# Editing a minibinder against PchR

The target was the regulatory protein PchR from Prevotella sp.

Target sequence: MELEKQDEKHLYDLNIQDIQTIYKIKEQILEHPEIPPIIKELAVCATMSPSKLKRLFKQIFGNPIFNYCQEFRMKEAARLLKEEKLSVSDVGYQLGFTNLSHFSRVFQEHIGMKPKQYSQS

Starting binder: SDEKKKKEFKRFLKIVKEIIKKEKKKKGKSSKETKNIIKLIMEFFKKYFGLPKEEIKKILKEIMAN

Co-folded model of the target and the binder:
């Protein structure tokens, strides 16, 4: 197997209908960012295996589904903290975190600093 | 972000090139099926990347010429 083609194997045999379906799945998960994506349920909605769904999503958007959602949630968190001046707890809960220490860790991983620090910067 | 949208666009172009390449190789394909696929690709460029029709036509002409 030629290793240089593994990234090109991410161009999994795509047709336009599959791309349409994957874009609709993205729209679905971003519509309710507070709800964690469940791959098995999304695969049923897409009429795809979980394996195919995960591959096509990453191929089209460059990130696994969960990472894509987390990145979106953290960018929205940053906006809420700075532009809407919401408290760290309000932002964490609004984005569906039940554990604020977990929210703080995820935020720091994506934004580069803790949420409180970011809001004051 | 701007950078992330550029990367998504480049990935989409790569996918479109593969779809068109595959359509050129299909035996027995009707011209109606080909027109439908091109129409959907154009709608994608417009809906998700906001491109005007003339720019989309230029991109597709270049892809189909190769």
């Amino acid at each position: 197997m030629e290793l240089e083609k593994q990234d090109e194997k991410h161009l999994y045999d795509l047709n336009i209908q599959d791309i349409q379906t994957i874009y609709k799945i993205k729209e679905q998960i971003l519509e309710h960012p507070e709800i964690p994506p469940i791959i098995k349920e999304l695969a049923v909605c897409a009429t795809m295996s979980p394996s195919k769904l995960k591959r096509l999503f990453k191929q089209i958007f460059g990130n696994p589904i969960f990472n894509y959602c987390q990145e979106f949630r953290m960018k929205e968190a940053a906006r809420l903290l700075k532009e809407e001046k919401l408290s760290v707890s309000d932002v964490g809960y609004q984005l569906g975190f039940t554990n604020l220490s977990h929210f703080s860790r995820v935020f720091q991983e994506h934004i580069g600093m803790k949420p409180k620090q970011y809001s004051q910067s | 972000s701007d950078e992330k949208k550029k990367k998504e666009f480049k990935r989409f172009l790569k996918i479109v090139k593969e779809i068109i390449k595959k359509e050129k190789k299909k035996k027995g394909k009707s011209s109606k099926e080909t027109k439908n696929i091109i129409k959907l690709i154009m709608e994608f460029f417009k809906k998700y990347f906001g491109l005007p029709k003339e720019e989309i036509k230029k991109i597709l002409k270049e892809i189909m010429a190769n």

All structures and binding outcomes here were computational predictions, and none was measured.

## Round 1: Lys4→Met

Binder Lys4, in the first helix, formed a salt bridge with target Glu71 but lay near the like-charged Lys75. The variant's predicted grip on the target tightened, making it the current lead.

Met4 packed against target Tyr68, Glu71, Phe72 and Lys75, while binder Glu8 gained bonds to target Lys26 and Tyr68. A neutral, flexible side chain probably suited this partly aromatic patch and removed the repulsion.

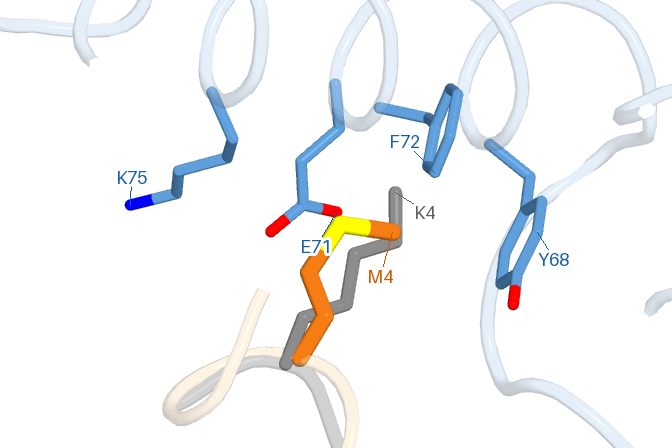
Lys4→Met beside target Tyr68, Glu71, Phe72 and Lys75, with the old side chain gray, the new one orange and target residues blue. Only one of the repeated predictions is pictured each time, with dashes for its possible hydrogen bonds; a bond that most other predictions lack is treated as absent in the text.

## Round 2: Met4→Arg and Phe44→Ile

Binder Met4 occupied that patch, and Phe44, in the second helix, lay against target Ile19, Gln20 and Tyr23. With both edits in, predicted affinity held about level, and the lead stayed.

Arg4 kept only target Tyr68 and brought positive charge back near Lys75. Ile44 reached target Ile16, Gln20 and Tyr23. A loss at one site may have offset a gain at the other.

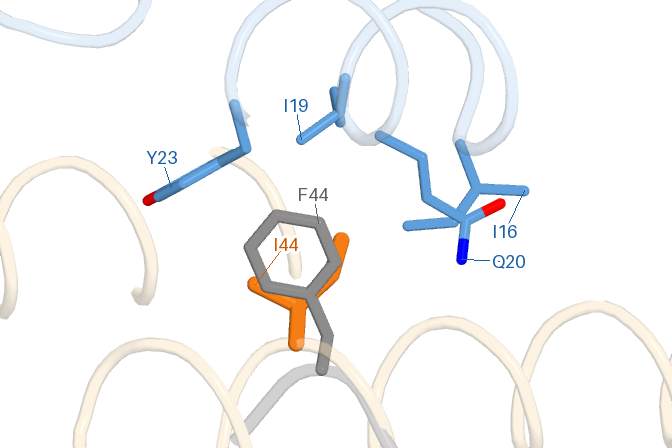
Phe44→Ile with target Ile16, Ile19, Gln20 and Tyr23.

## Round 3: Ile41→Gln and Tyr48→Phe

In the binder's second helix, Ile41 grazed target Ile16, and Tyr48 rested on target Tyr23 and Glu27. Where these edits were made, computed affinity fell sharply, and both were discarded.

The variant could not be placed reliably on the target. A polar group at a hydrophobic position or the missing hydroxyl could have been responsible.

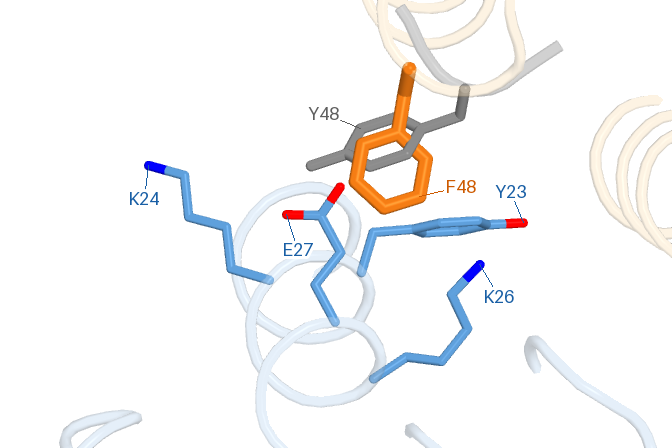
Tyr48→Phe near target Tyr23, Lys24, Lys26 and Glu27.

## Round 4: Lys7→Ile

Binder Lys7, in the first helix, only brushed target Glu71. The sequence containing Ile7 was predicted to bind more loosely and was set aside.

Ile7 found no lasting partner, and binder Glu8 lost its hydrogen bond to target Tyr23. A short, branched side chain may have been ill suited to this edge of the interface.

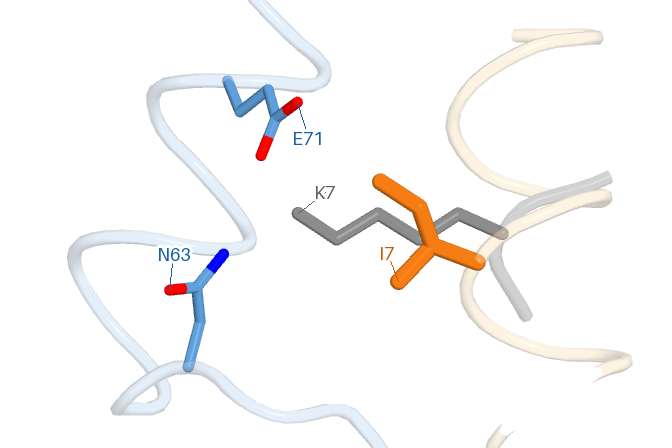
Lys7→Ile near target Asn63 and Glu71.

## Round 5: Lys7→Tyr

The same lysine, loosely associated with target Glu71, was replaced by an aromatic residue. In the model, this variant engaged the target about as strongly as the current lead, which was retained.

Tyr7 lightly touched target Phe61 and Gly62, perhaps trading one marginal contact for another. Binder Glu8 again lost its bond to target Tyr23, so that loss alone could not explain round 4.

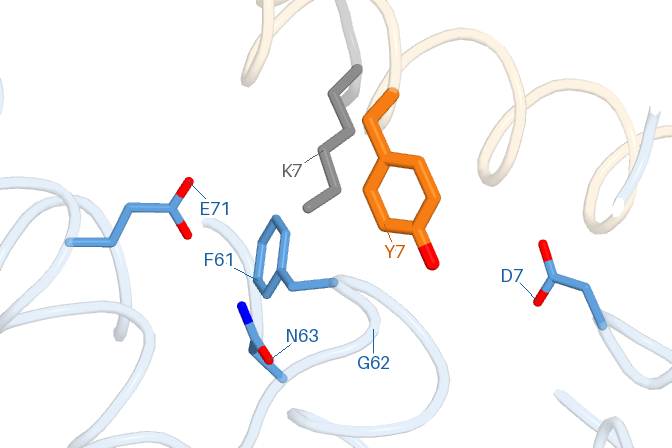
Lys7→Tyr near target Phe61, Gly62, Asn63 and Glu71.

## Round 6: Lys7→Trp and Ile15→Val

Binder Lys7 skimmed target Glu71, while Ile15, further along the helix, nestled against target Leu14, Ile19 and Ile60. The predicted grip loosened greatly, and neither edit was kept.

Trp7 settled on target Phe61 and Gly62, and binder Arg11 lost its packing on both. Val15 gained target Leu11 but lost Ile60. Either displacing the arginine or shortening residue 15 could have been costly.

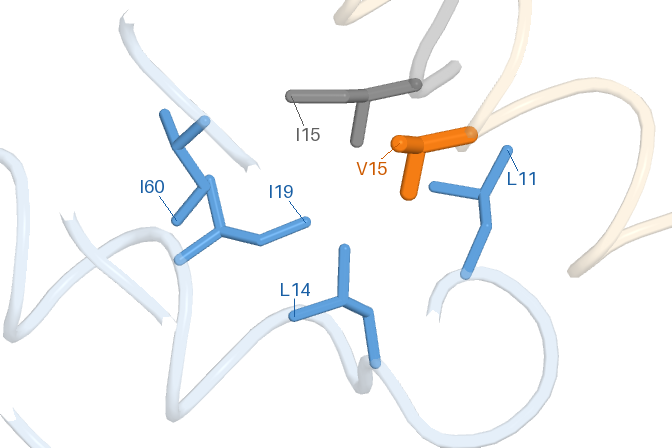
Ile15→Val among target Leu11, Leu14, Ile19 and Ile60.

## Round 7: Ile19→Ala

The binder's Ile19, in the first helix, packed against target Ile16. With alanine there, expected affinity dropped steeply, and the edit was rejected.

No dependable arrangement of the complex emerged. Alanine was probably too small to cover target Ile16, and may also have weakened the binder's own packing.

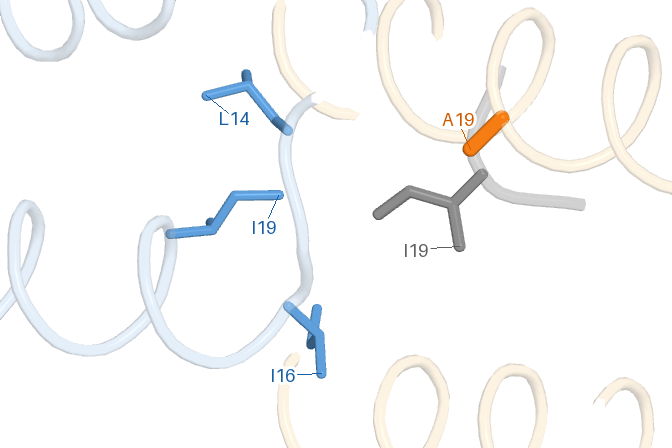
Binder Ile19→Ala near target Leu14, Ile16 and Ile19.

## Round 8: Tyr48→Arg

Binder Tyr48 lay across target Tyr23 and Glu27. Where arginine replaced it, modelled affinity plunged, so tyrosine stayed.

The binding pose became uncertain. Although arginine could in principle pair with target Glu27, the site seemed to need a ring against Tyr23, and the target's nearby lysines may have opposed another positive charge.

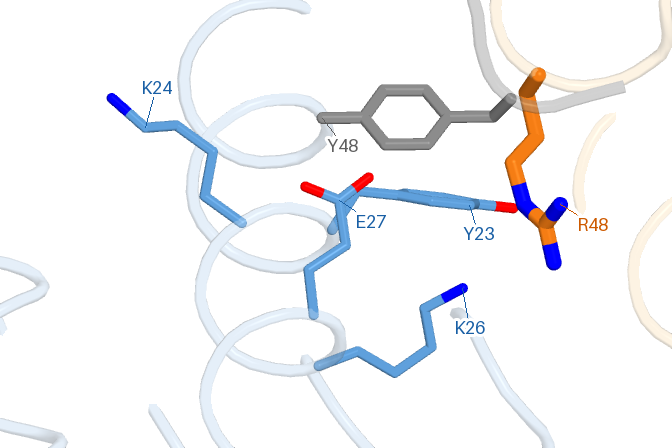
Tyr48→Arg near target Tyr23, Lys24, Lys26 and Glu27.

## Round 9: Arg11→Trp

Binder Arg11, in the first helix, hydrogen-bonded to the backbone of target Gln59 and Ile60 and packed on Phe61 and Gly62. The Trp11 sequence was predicted to bind far more loosely and was dropped.

It had no convincing docked position. Arginine can donate several hydrogen bonds to exposed carbonyls at a helix end, a role that rigid, bulky tryptophan probably could not fill.

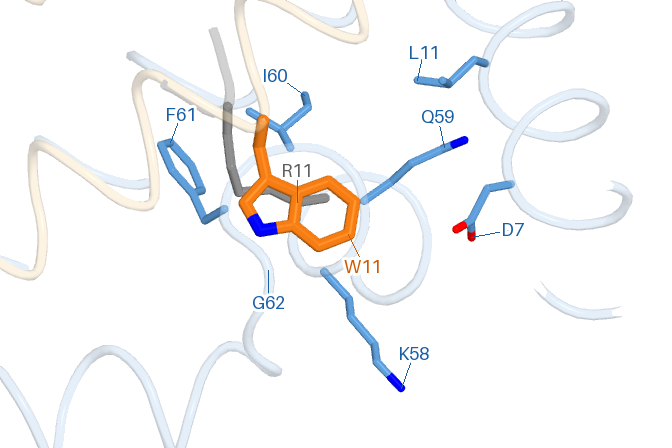
Arg11→Trp beside target Lys58, Gln59, Ile60, Phe61 and Gly62.

## Round 10: Glu8→Arg and Arg11→Thr

Binder Glu8 paired with target Lys26, hydrogen-bonded to Tyr23 and Tyr68, and packed on Tyr23 and Phe61. Binder Arg11 held the target backbone at Gln59 and Ile60. The variant was computed to engage much less strongly than the current lead and went no further.

Its placement was unreliable. Arg8 would face a like charge, and Thr11 was probably too short to reach the backbone, but their effects could not be separated.

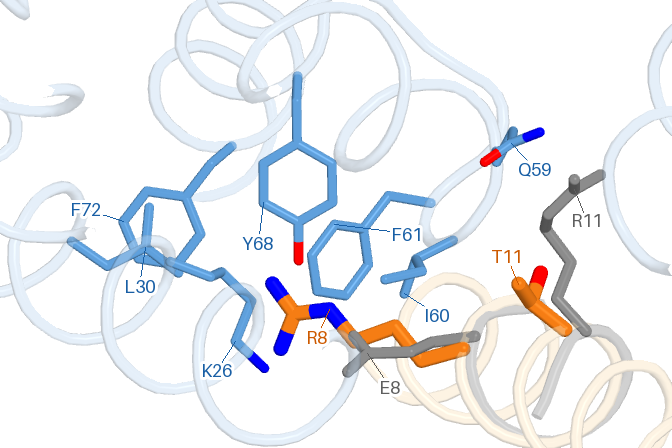
Glu8→Arg and Arg11→Thr, laid onto the earlier pose, with target Lys26, Gln59, Ile60, Phe61 and Tyr68.

## Round 11: Tyr48→Phe

This edit removed only the hydroxyl from binder Tyr48, which contacted target Tyr23 and Glu27. The predicted grip loosened, and the lead was unchanged.

Phe48 kept both contacts but could not hydrogen-bond to target Glu27, as tyrosine had in the starting design. Binder Ile15 also came away from target Ile19. The decline was smaller than in round 3, suggesting that Ile41→Gln had added harm there.

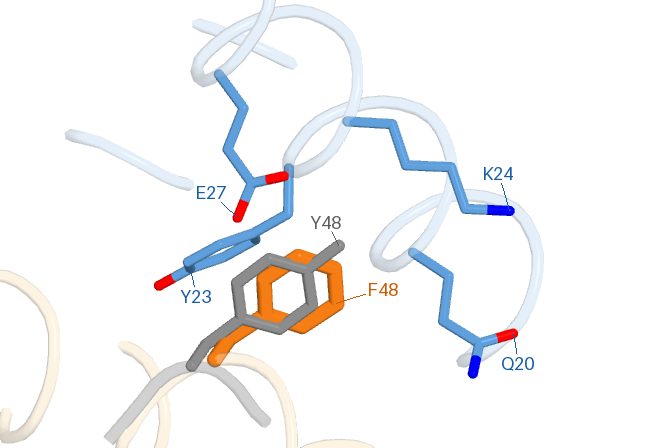
Tyr48→Phe with target Gln20, Tyr23, Lys24 and Glu27.

## Round 12: Phe49→Leu

Binder Phe49, in the second helix, made only glancing contact with target Tyr23. With leucine in its place, predicted affinity fell a long way, and the edit was abandoned.

Leu49 had no persistent target contact, while binder Phe12 met target Tyr23. These small shifts did not explain the size of the drop. The ring may have supported the binder's fold.

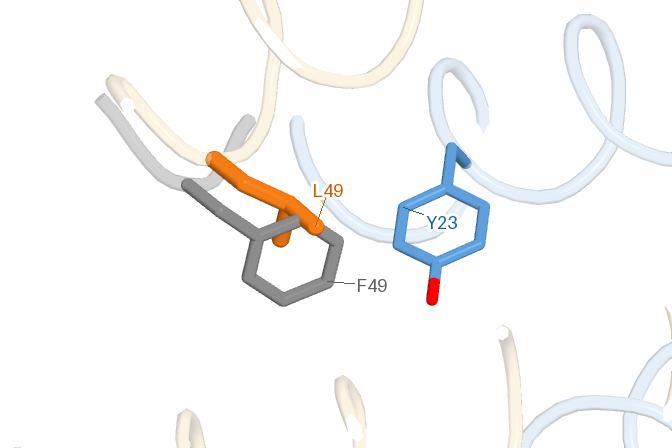
Phe49→Leu near target Tyr23.

## Round 13: Leu40→Ile and Phe44→Ile

In the second helix, binder Leu40 touched target Ile16, and Phe44 covered target Ile19, Gln20 and Tyr23. Where both became isoleucine, computed affinity climbed, and this variant became the current lead.

Ile40 reached target Ile16 and Gln20, while Ile44 kept only Tyr23. Binder Phe12 and Phe49 also packed on target Tyr23, and binder Lys47 formed a salt bridge with target Glu27. The pair may have let the helices seat better, though neither edit was tested alone.

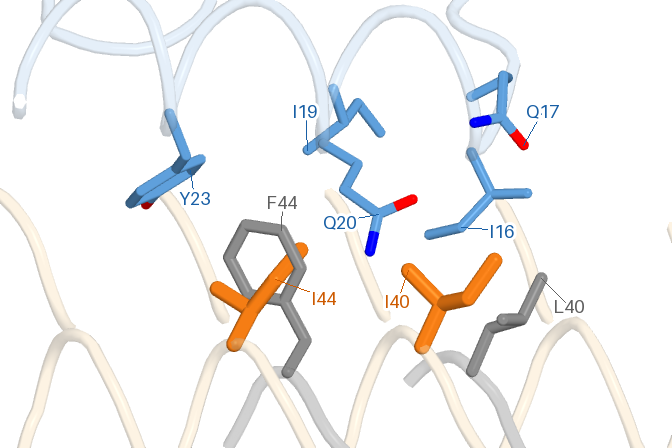
Leu40→Ile and Phe44→Ile along target Ile16, Gln17, Ile19, Gln20 and Tyr23.

## Round 14: Glu8→Leu

Binder Glu8 formed a salt bridge with target Lys26, hydrogen-bonded to Tyr68, and packed on Phe61 and Tyr68. The sequence containing Leu8 bound more loosely in the prediction and was not kept.

Leu8 retained only target Phe61, and binder Met4 lost target Glu71. Hydrophobic contact apparently could not replace the carboxylate's polar bonds.

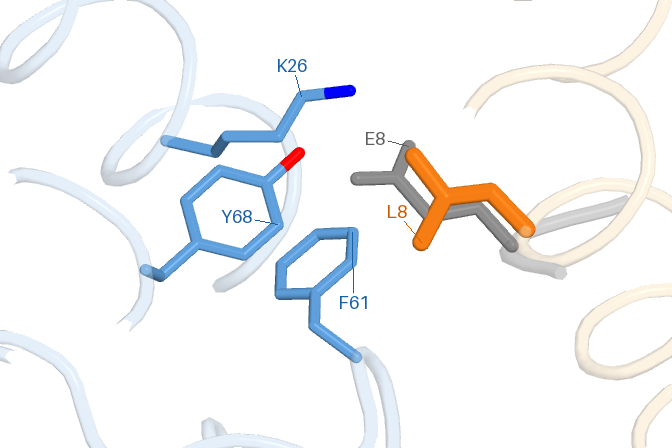
Glu8→Leu with target Lys26, Phe61 and Tyr68.

## Round 15: Lys7→Arg and Ile15→His

Binder Lys7 had no stable partner in this lead, and Ile15 sat against target Leu14, Ile19 and Ile60. The variant was predicted to engage more strongly than the current lead and replaced it.

Arg7 formed a salt bridge with target Glu71. His15 preserved isoleucine's packing and added a hydrogen bond to the backbone of target Ile60. Binder Glu3 also paired with target Lys75, and binder Phe12 and Ile37 reached target Ile19 and Ile16, respectively. Adding polar bonds without sacrificing packing probably helped, though the credit could not be divided.

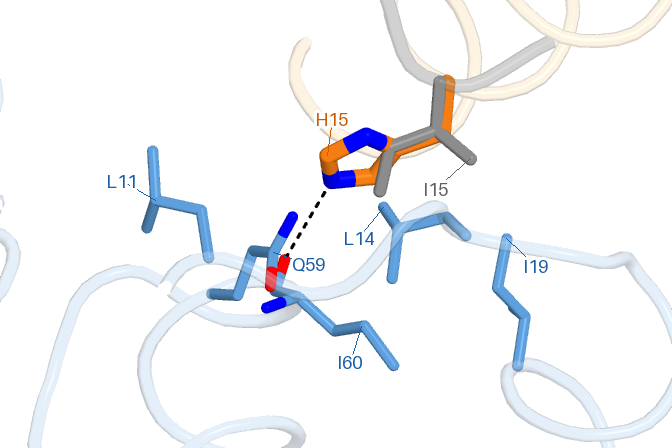
Ile15→His among target Leu11, Leu14, Ile19, Gln59 and Ile60.

## Round 16: Glu8→Arg and Tyr48→Phe

Binder Glu8 bonded to target Lys26 and Tyr68, while binder Tyr48 packed on target Tyr23 and hydrogen-bonded to Glu27. The modelled grip loosened drastically, and both edits were discarded.

No trustworthy pose remained. Reversing the charge beside target Lys26 while removing the hydroxyl probably weakened two separate anchors.

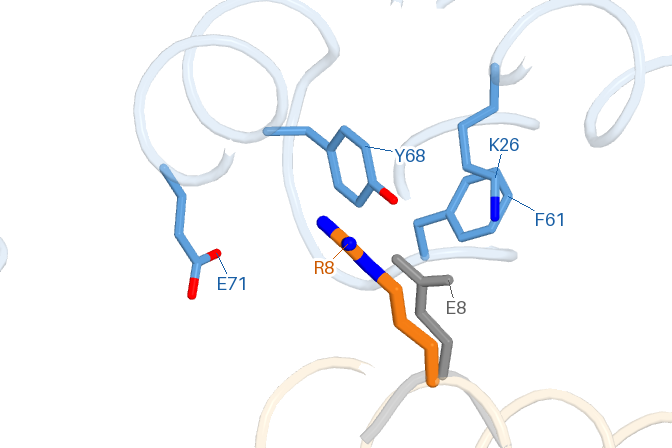
Glu8→Arg, laid onto the earlier pose, with target Lys26, Phe61, Tyr68 and Glu71.

## Round 17: Arg7→His and Ile40→Ser

Binder Arg7 paired with target Glu71, and Ile40 now spanned target Ile16, Gln17 and Gln20. With these edits in, expected affinity fell, so the lead stood.

His7 made no consistent contact, and Ser40 touched only target Ile16. The lost salt bridge, the reduced packing or both could have accounted for the decline.

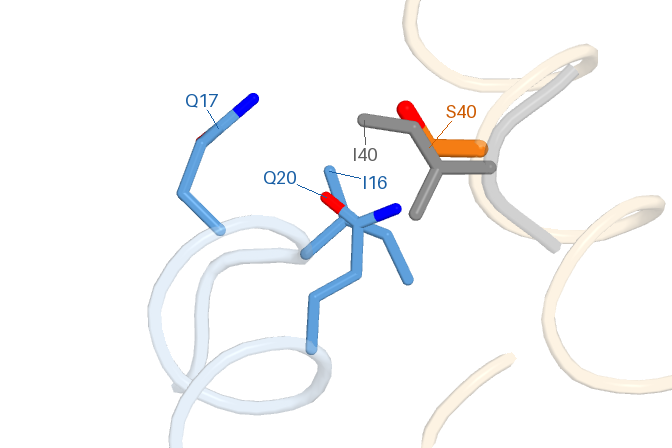
Ile40→Ser beside target Ile16, Gln17 and Gln20.

## Round 18: Ser1→Tyr and Ile40→Pro

Ser1, at the binder's tip, touched target Lys75, and binder Ile40 covered target Ile16, Gln17 and Gln20. Where both were changed, predicted affinity slipped, and neither edit was carried forward.

Tyr1 moved to target Phe72, and Pro40 lost Gln17. Binder Phe12, Ile44 and Tyr48 lost packing on target Tyr23, Ile16 and Glu27, respectively. Proline may have distorted the second helix, although an effect of Tyr1 could not be excluded.

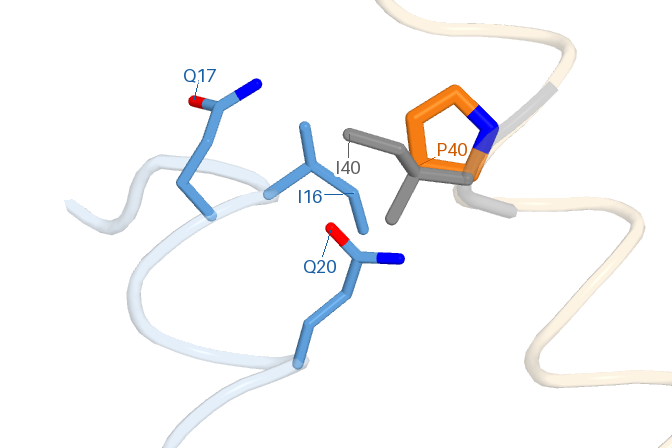
Ile40→Pro beside target Ile16, Gln17 and Gln20.

## Round 19: Lys14→Val

Binder Lys14, in the first helix, had no regular contact with the target. The Val14 sequence was predicted to bind with about the same tightness, and the lead was retained.

Valine found no partner either, consistent with a position outside the interface.

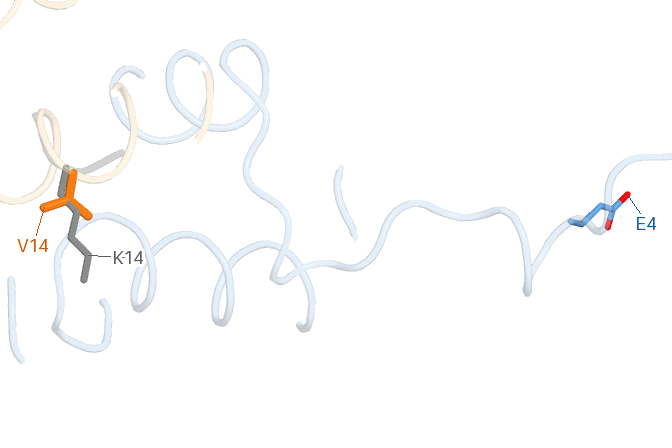
Lys14→Val with target Glu4.

## The final design

The best design came from round 15 and carried Lys4→Met, Lys7→Arg, Ile15→His, Leu40→Ile and Phe44→Ile. It was predicted to bind far better than the starting binder, with a confidently modelled interface.

Final binder: SDEMKKREFKRFLKHVKEIIKKEKKKKGKSSKETKNIIKIIMEIFKKYFGLPKEEIKKILKEIMAN

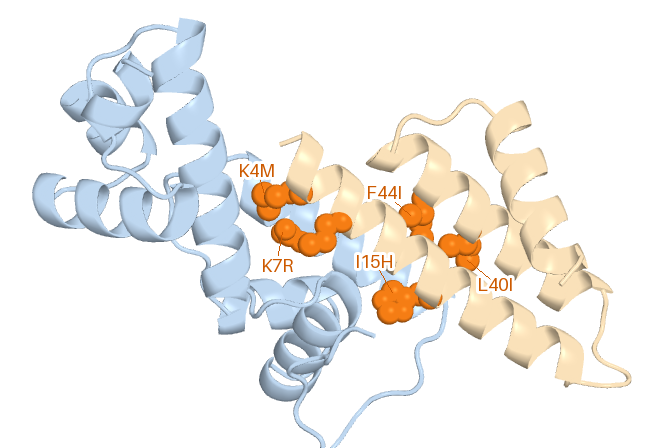
The final complex, with the target pale blue, the binder pale orange and side chains that differ from the start as orange spheres.

## What the predictions favored

On the binder's first helix, the predictions favored methionine at 4 against target Tyr68 and Phe72, glutamate at 8 for target Lys26 and Tyr68, and arginine at 11 for the target backbone at Gln59 and Ile60. Arg7 and His15 were favored as a pair, reaching target Glu71 and the Ile60 backbone. Binder position 19 appeared to need hydrophobic bulk against target Ile16.

On the second helix, they favored isoleucines at 40, 41 and 44 along target Ile16, Gln20 and Tyr23. Position 48 did best as tyrosine, with a ring for target Tyr23 and a hydroxyl for Glu27, and position 49 as phenylalanine despite its modest contact.

Changes to avoid, by these predictions, were replacing binder Glu8, Arg11 or Tyr48, shrinking Ile19 or Phe49, and placing isoleucine at 7. Tryptophan at 7, valine at 15, serine or proline at 40 and glutamine at 41 were also suspect, though each was tried only alongside another edit.